Mutating a nanobody against a glutaredoxin domain-containing protein

The target is a glutaredoxin domain-containing protein from Actinomycetota: MAGEIVVYTRPGCPFCFMLRRGLRKRKIRFTEVNIWEDPAAAAAVRAVADGNETVPTVHVAGQWLVNPKAAKVAELAAA

The starting nanobody, numbered sequentially along its chain: EVQLVESGGGVVQPGGSLRLSCVASRIISENSLMAWYRQTPGNQRDWLATIISNSKTDYADSVKGRFTVSRDNAKNTVYLQMNSLRPEDTALYYCRDHYYSYWGQGTLVTVSS

Predicted complex (target, then binder):
Amino acid sequence: MAGEIVVYTRPGCPFCFMLRRGLRKRKIRFTEVNIWEDPAAAAAVRAVADGNETVPTVHVAGQWLVNPKAAKVAELAAA
Amino acid sequence: EVQLVESGGGVVQPGGSLRLSCVASRIISENSLMAWYRQTPGNQRDWLATIISNSKTDYADSVKGRFTVSRDNAKNTVYLQMNSLRPEDTALYYCRDHYYSYWGQGTLVTVSS
């Protein structure tokens, strides 16, 4: 399960902090990737966010979510 | 852990084409991030292409318009179609599964006149 949730972030991202907090409250394990250090990850985010490097962006259960709430991530992880 | 095996490399003349394959040891998740890189001796691996789905891809400027990444999830395979090859494309080519961050042995492409 943990390897199926990837959260794409960048340094200094307030929404990323809130998402991490929400996921931790729900005891959801995830892998975090800093898109500023990983050009392949930045490209993936651009591909799902209309060309923007919008973070947080999450891949879960085959779906990409741009700036999601933790509850939505939890819903898809449980499916 | 995922093991990735690249293939399809070879020797080709400038202007030629090759198609590389990357076969995963387990079923790759639909829409997961897969990427291609290349490396020349003494240098770091350079990112070339990212694929999420066949309609959601992106490329480094150096290969845009010449290379096309695609995937066939039923075969656990990602492809890199390389057209209009140049001598500077000579390199060892790698694919990568971003979740598990494993590197394969790579496949050698040599473009020589």

Every structure and binding outcome here is computed rather than measured.

The binder's Asn31, in CDR1, hydrogen-bonds to the target's Gly62 backbone and, through its own backbone, to Trp64. Is Asn31 to Val expected to enhance affinity, reduce it or be neutral?

Prediction: Strongly affinity-reducing, so the starting design remains the running best. No reliable pose emerges, perhaps because valine's side chain cannot hydrogen-bond.

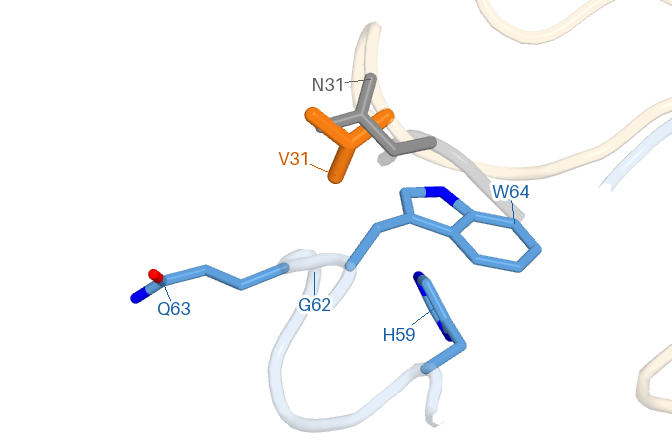
Asn31 to Val near the target's Gly62 and Trp64, with the old side chain gray, the new one orange and target residues blue. The close-ups each come from a single predicted structure, whose polar contacts are dashed; the discussion ignores those that don't recur across predictions.

How does Asn31 to Leu, at the same contact with the target's Gly62 and Trp64, compare with the running best?

Prediction: It falls far short, with no dependable placement. Leucine approximates asparagine's size, which suggests that the polar amide is what matters.

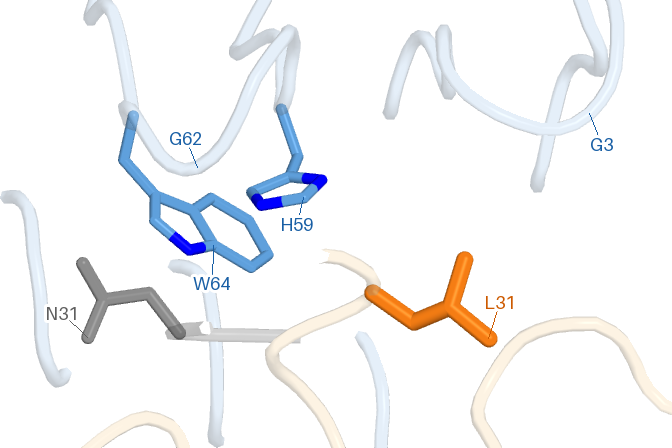
Asn31 to Leu, overlaid on the earlier pose beside the target's Gly62 and Trp64.

Thr50, in the binder's CDR2, hydrogen-bonds to the backbone of the target's Ala40 and rests against Ala43 and Ala44. Is Thr50 to Pro likely to reinforce the interaction?

Prediction: No, it is likely left as is, and Thr50 stays. Proline touches only Ala40, and the binder's Asp58 loses its salt bridge, among other shifts. A compact side chain may suffice against this helix.

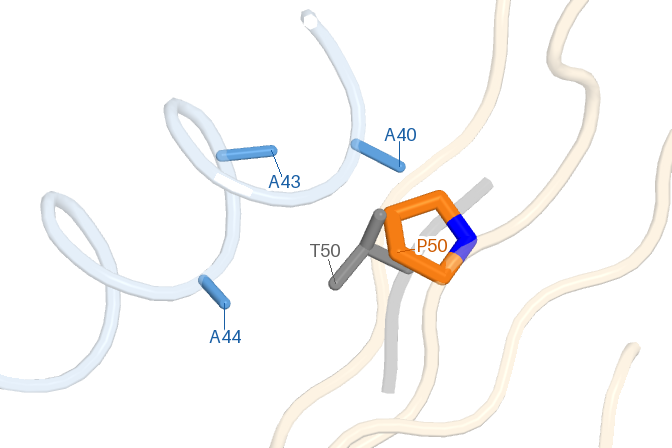
Thr50 to Pro by the target's Ala40, Ala43 and Ala44.

The binder's Ala35, in CDR1, only grazes the target's Ala40. Does modelled binding survive Ala35 to Met intact?

Prediction: No, it weakens greatly, and the pose becomes uncertain. There is probably too little room for methionine.

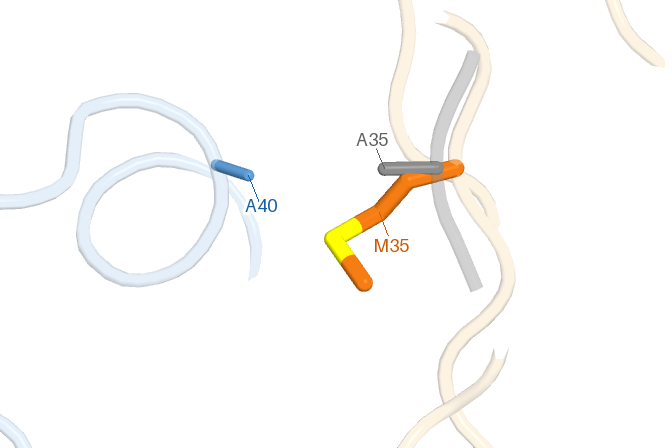
Ala35 to Met near the target's Ala40.

Good or bad for predicted binding: Asn31 to Tyr, where the binder hydrogen-bonds to the target's Gly62 and Trp64?

Prediction: Very bad. No convincing complex forms. Tyrosine's hydroxyl likely sits too far out to replace the short amide.

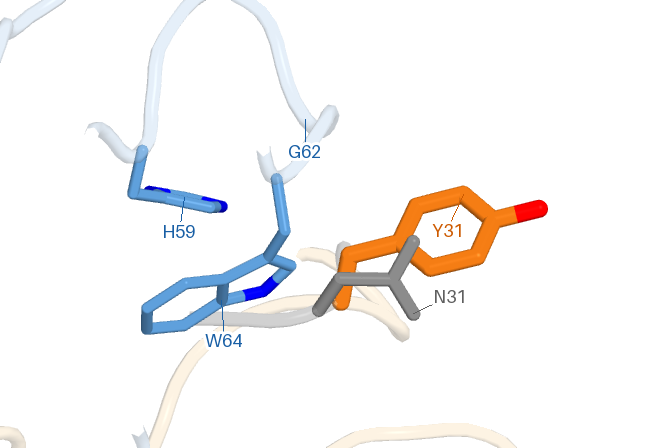
Asn31 to Tyr by the target's His59, Gly62 and Trp64.

Asp58, in the binder's CDR2, lies against the target's Ala43 and forms a salt bridge with Arg46. How would you classify Asp58 to Gln for expected affinity?

Prediction: Affinity-enhancing, and it becomes the running best. Gln58 keeps Ala43 but gives up the salt bridge, while the binder's Tyr37 gains contact with the target's Ala40. A neutral amide may suit this alanine-rich surface better than a charge.

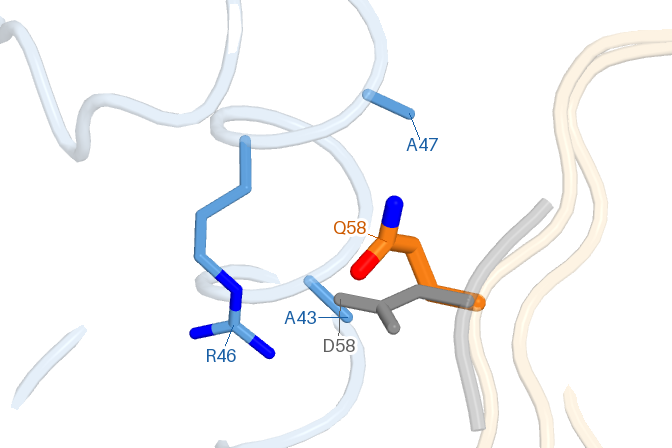
Asp58 to Gln by the target's Ala43, Arg46 and Ala47.

With Gln58 in place, the binder's Asn31 still bonds to the target's Gly62 and Trp64. How does Asn31 to Tyr compare with the running best now?

Prediction: It falls short. Tyr31 retains the backbone bond to Trp64 but not the bond to Gly62, which likely explains the drop. The binder's Glu30 and Leu33 also lose the target's His59 and Tyr8 respectively, though Gln58 gains a hydrogen bond to Arg46.

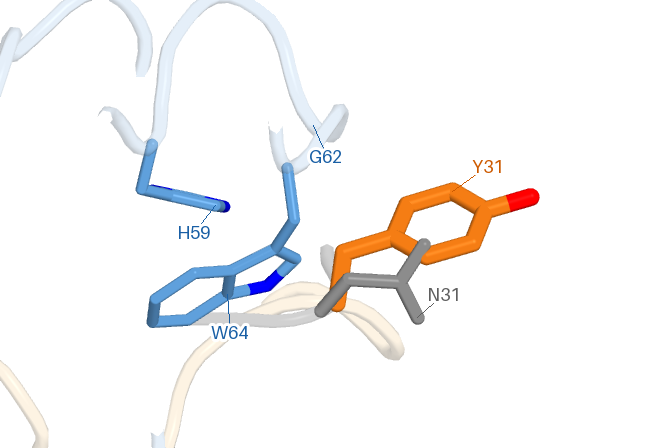
Asn31 to Tyr beside the target's His59, Gly62 and Trp64.

Is the interaction likely to be reinforced by Thr50 to Lys, where the binder meets the target's Ala40, Ala43 and Ala44?

Prediction: No, it is likely badly undermined, with no trustworthy pose. Unlike proline, lysine is long and charged, probably a poor fit for tight, nonpolar surroundings.

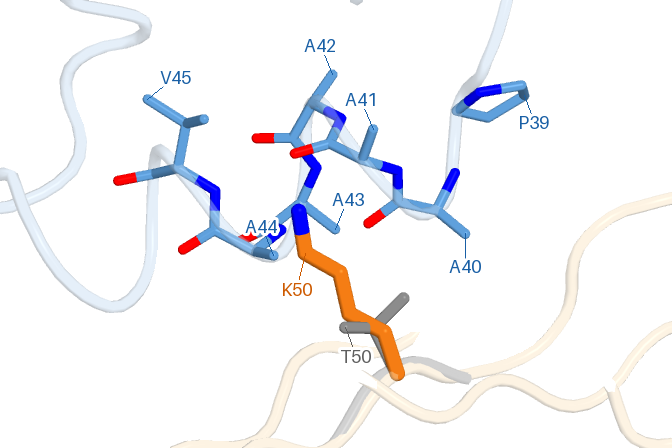
Thr50 to Lys, overlaid on the earlier pose along the target's Pro39 to Val45.

The binder's Gln58 leans on the target's Ala43. Does modelled binding come through Gln58 to Phe intact?

Prediction: No, it weakens sharply, and the binder has no clear placement. A rigid ring may fit less readily here than a flexible, polar side chain.

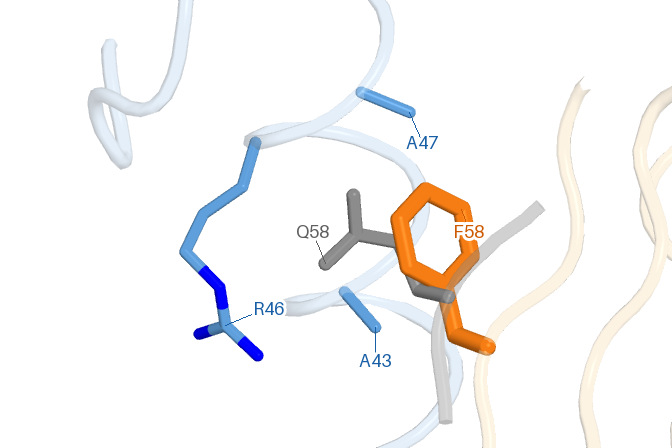
Gln58 to Phe by the target's Ala43, Arg46 and Ala47.

Arg26, in the binder's CDR1, makes no lasting contact with the target. Good or bad for predicted binding: Arg26 to Asn?

Prediction: Neither, and Arg26 stays. Asparagine makes no stable contact either, which probably explains the tolerance, although the binder's Tyr37 loses the target's Ala40.

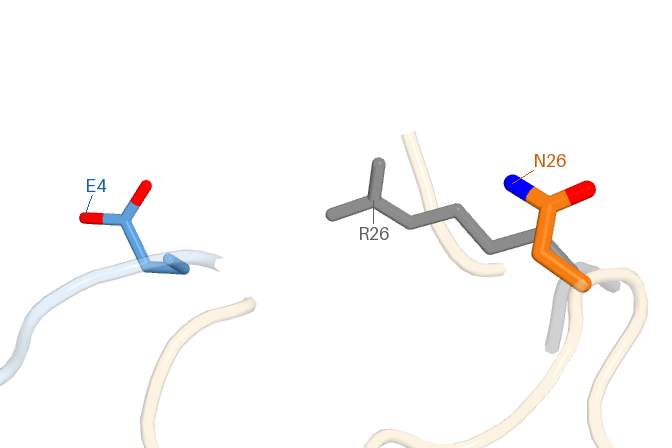
Arg26 to Asn near the target's Glu4.

In the running best, His98 of CDR3 sits against the target's Val6. Is His98 to Leu expected to be affinity-enhancing, affinity-reducing or neutral?

Prediction: Strongly affinity-reducing. No reliable pose is found. Despite the nonpolar neighbour, the site may need histidine's flat shape or its polarity.

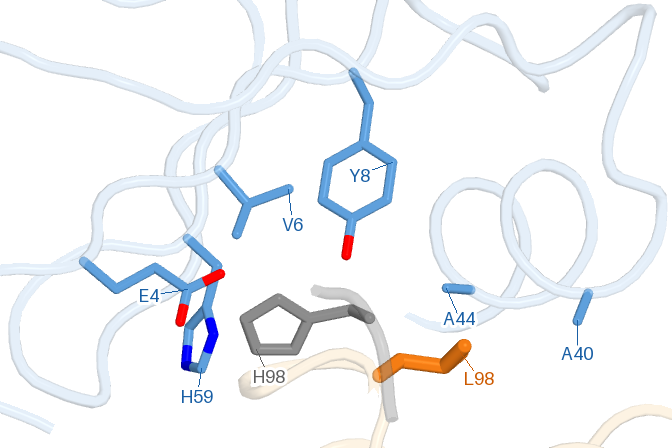
His98 to Leu near the target's Val6 and Tyr8.

How does His98 to Met, at that same contact with the target's Val6, measure up to the running best?

Prediction: It falls far short. Met98 reaches the target's Tyr8, Val33 and Ala41 instead, and the binder's Arg96 forms a salt bridge with the target's Asp38. These gains do not explain the loss, but again a nonpolar chain seems a poor substitute for histidine.

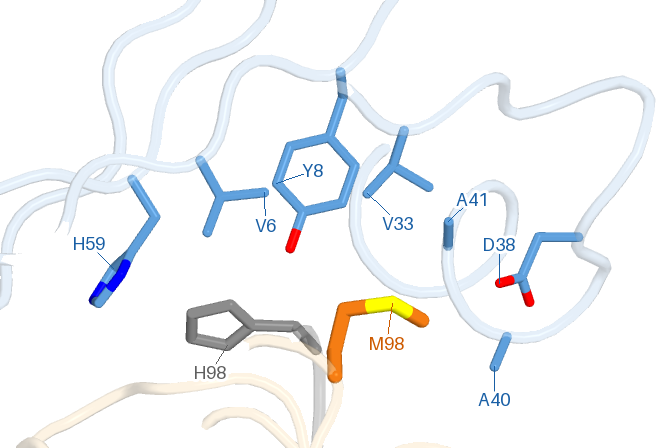
His98 to Met among the target's Val6, Tyr8, Val33 and Ala41.

Glu30, in the binder's CDR1, hydrogen-bonds through its backbone to the target's His59. Is Glu30 to His likely to reinforce the interaction?

Prediction: No, it is likely much the same, and Glu30 stays. His30 keeps that bond and also touches the target's Gly62. A backbone contact presumably depends little on the side chain.

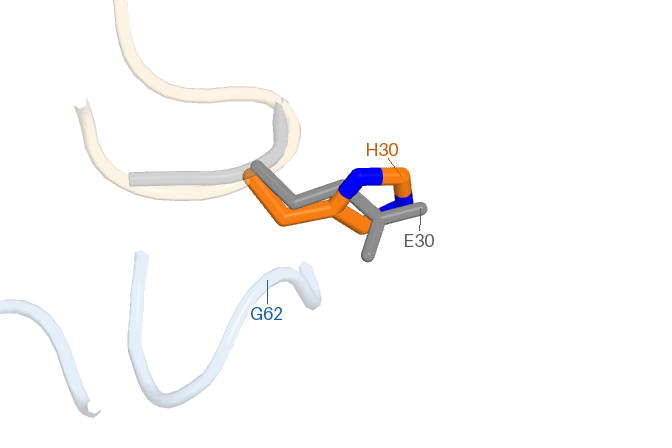
Glu30 to His beside the target's Gly62.

Ile52, in the binder's CDR2, nestles against the target's Ala44 and Trp64. Does modelled binding survive Ile52 to Tyr?

Prediction: No, it weakens severely, leaving no credible pose. Tyrosine is probably too large for the space between the helix and the tryptophan.

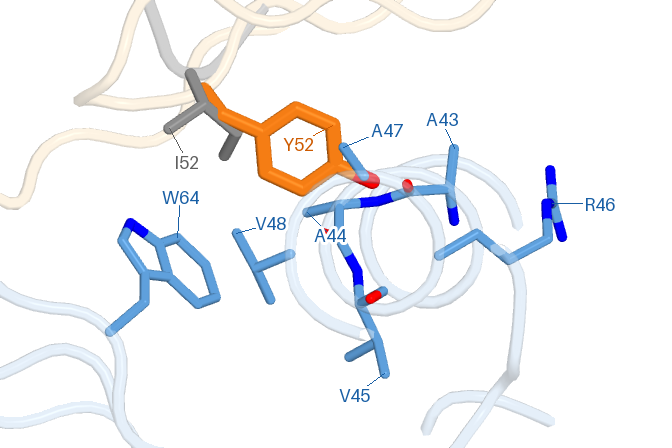
Ile52 to Tyr, overlaid on the earlier pose by the target's Ala44 and Trp64.

Good or bad for predicted binding: Asn31 to Leu, replacing the binder's partner for the target's Gly62 and Trp64, now alongside Gln58?

Prediction: Very bad. The pose is again uncertain, likely for want of the amide's hydrogen bond.

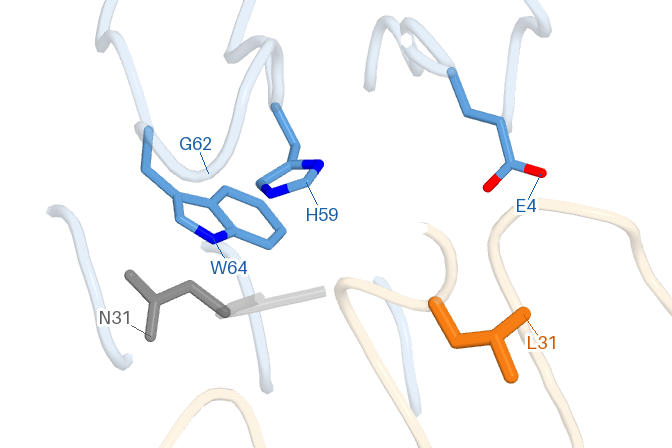
Asn31 to Leu, overlaid on the earlier pose near the target's His59, Gly62 and Trp64.

Ser55, in the binder's CDR2, has no persistent contact with the target. How would you classify Ser55 to Gly for expected affinity?

Prediction: Affinity-enhancing, making this the running best. Gly55 has no steady contact either, but CDR1 changes its hold. The binder's Ser32 now hydrogen-bonds to the target's Tyr8 and packs against His59 and Trp64, while Glu30 and Asn31 lose their hydrogen bonds. Glycine's backbone freedom may let the loops settle differently, an indirect effect.

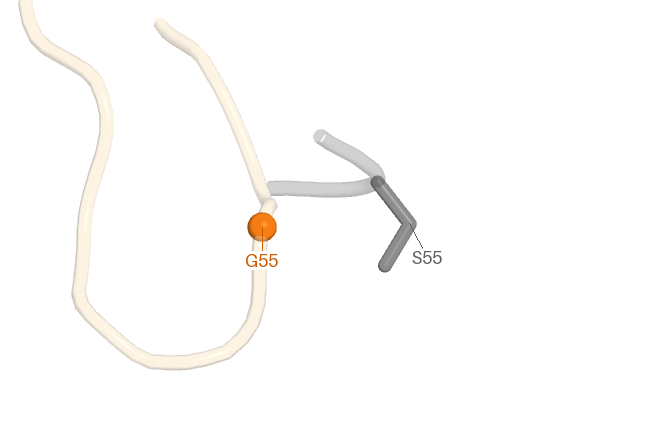
Ser55 to Gly, with the old binder overlaid on the new pose and no target residue close enough to draw.

The binder's Gln58 now lies along the target's Ala43, Arg46 and Ala47. How does the reversal, Gln58 to Asp, compare with the running best?

Prediction: It falls far short. Asp58 keeps Ala43 and restores the salt bridge to Arg46, but loses Ala47. Glutamine's longer, neutral side chain seems worth more here than the charge pair.

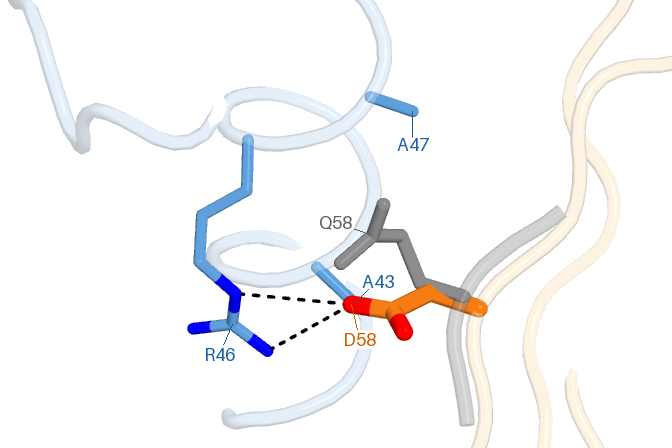
Gln58 to Asp by the target's Ala43, Arg46 and Ala47.

Is the interaction likely to be reinforced by Ser32 to Leu, where the binder's CDR1 hydrogen-bonds to the target's Tyr8 and touches His59 and Trp64?

Prediction: No, it is likely undermined. Leu32 keeps His59 and Trp64 and adds the target's Val6, but loses the bond to Tyr8. Among other shifts, the binder's Ser53 loses its hydrogen bond to His59. A small hydroxyl appears to fit better than nonpolar bulk.

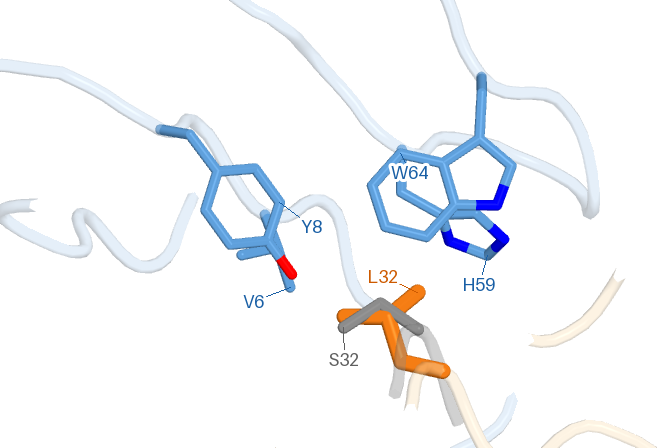
Ser32 to Leu among the target's Val6, Tyr8, His59 and Trp64.

Tyr100, in the binder's CDR3, rests on the target's Asp38. Does modelled binding survive Tyr100 to Lys intact?

Prediction: Yes, and it improves, so this becomes the running best. Lys100 still lies against Asp38, and the binder's Arg96 gains a salt bridge to that aspartate. Positive charge plausibly suits this acidic loop.

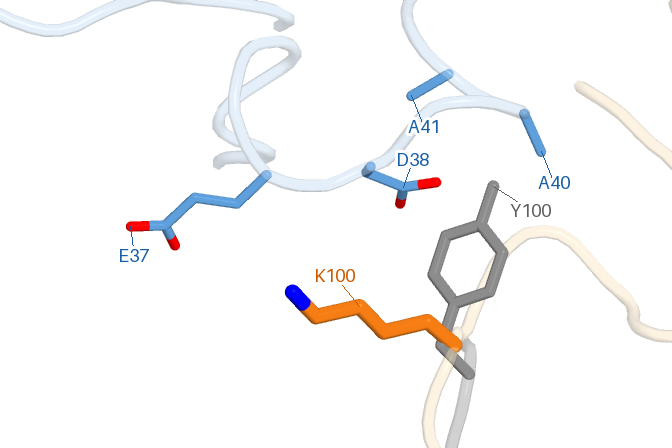
Tyr100 to Lys by the target's Glu37 and Asp38.

The best design overall carries Asp58 to Gln, Ser55 to Gly and Tyr100 to Lys, and is predicted to bind far better than the start, with a confidently modelled interface: EVQLVESGGGVVQPGGSLRLSCVASRIISENSLMAWYRQTPGNQRDWLATIISNGKTQYADSVKGRFTVSRDNAKNTVYLQMNSLRPEDTALYYCRDHYKSYWGQGTLVTVSS

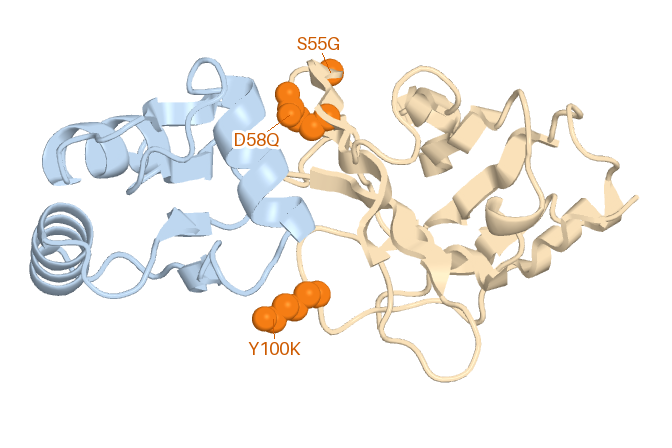
The final complex, with the target pale blue, the binder pale orange and the mutated side chains as orange spheres.

What does this target want from a binder? The predictions favor close packing on its alanine-rich helix, from Pro39 to Ala47, supplied by the binder's Leu33, Tyr37, Trp47, Thr50, Ile52, Lys56 and Gln58. They favor compact side chains at binder positions 35, 50 and 52, where larger ones fare badly, and glutamine over aspartate or phenylalanine at 58.

Around the target's Tyr8, His59 and Trp64, they favor small hydrogen-bonding residues, the binder's Ser32 and Ser53, apparently helped by glycine at 55. The target's acidic residues pair with CDR3: Asp38 with the positive Arg96 and Lys100, and Glu4 with Tyr99. The predictions discourage nonpolar replacements for the binder's Ser32 and His98, and likewise for Asn31, though that was tested only before CDR1 changed its contacts.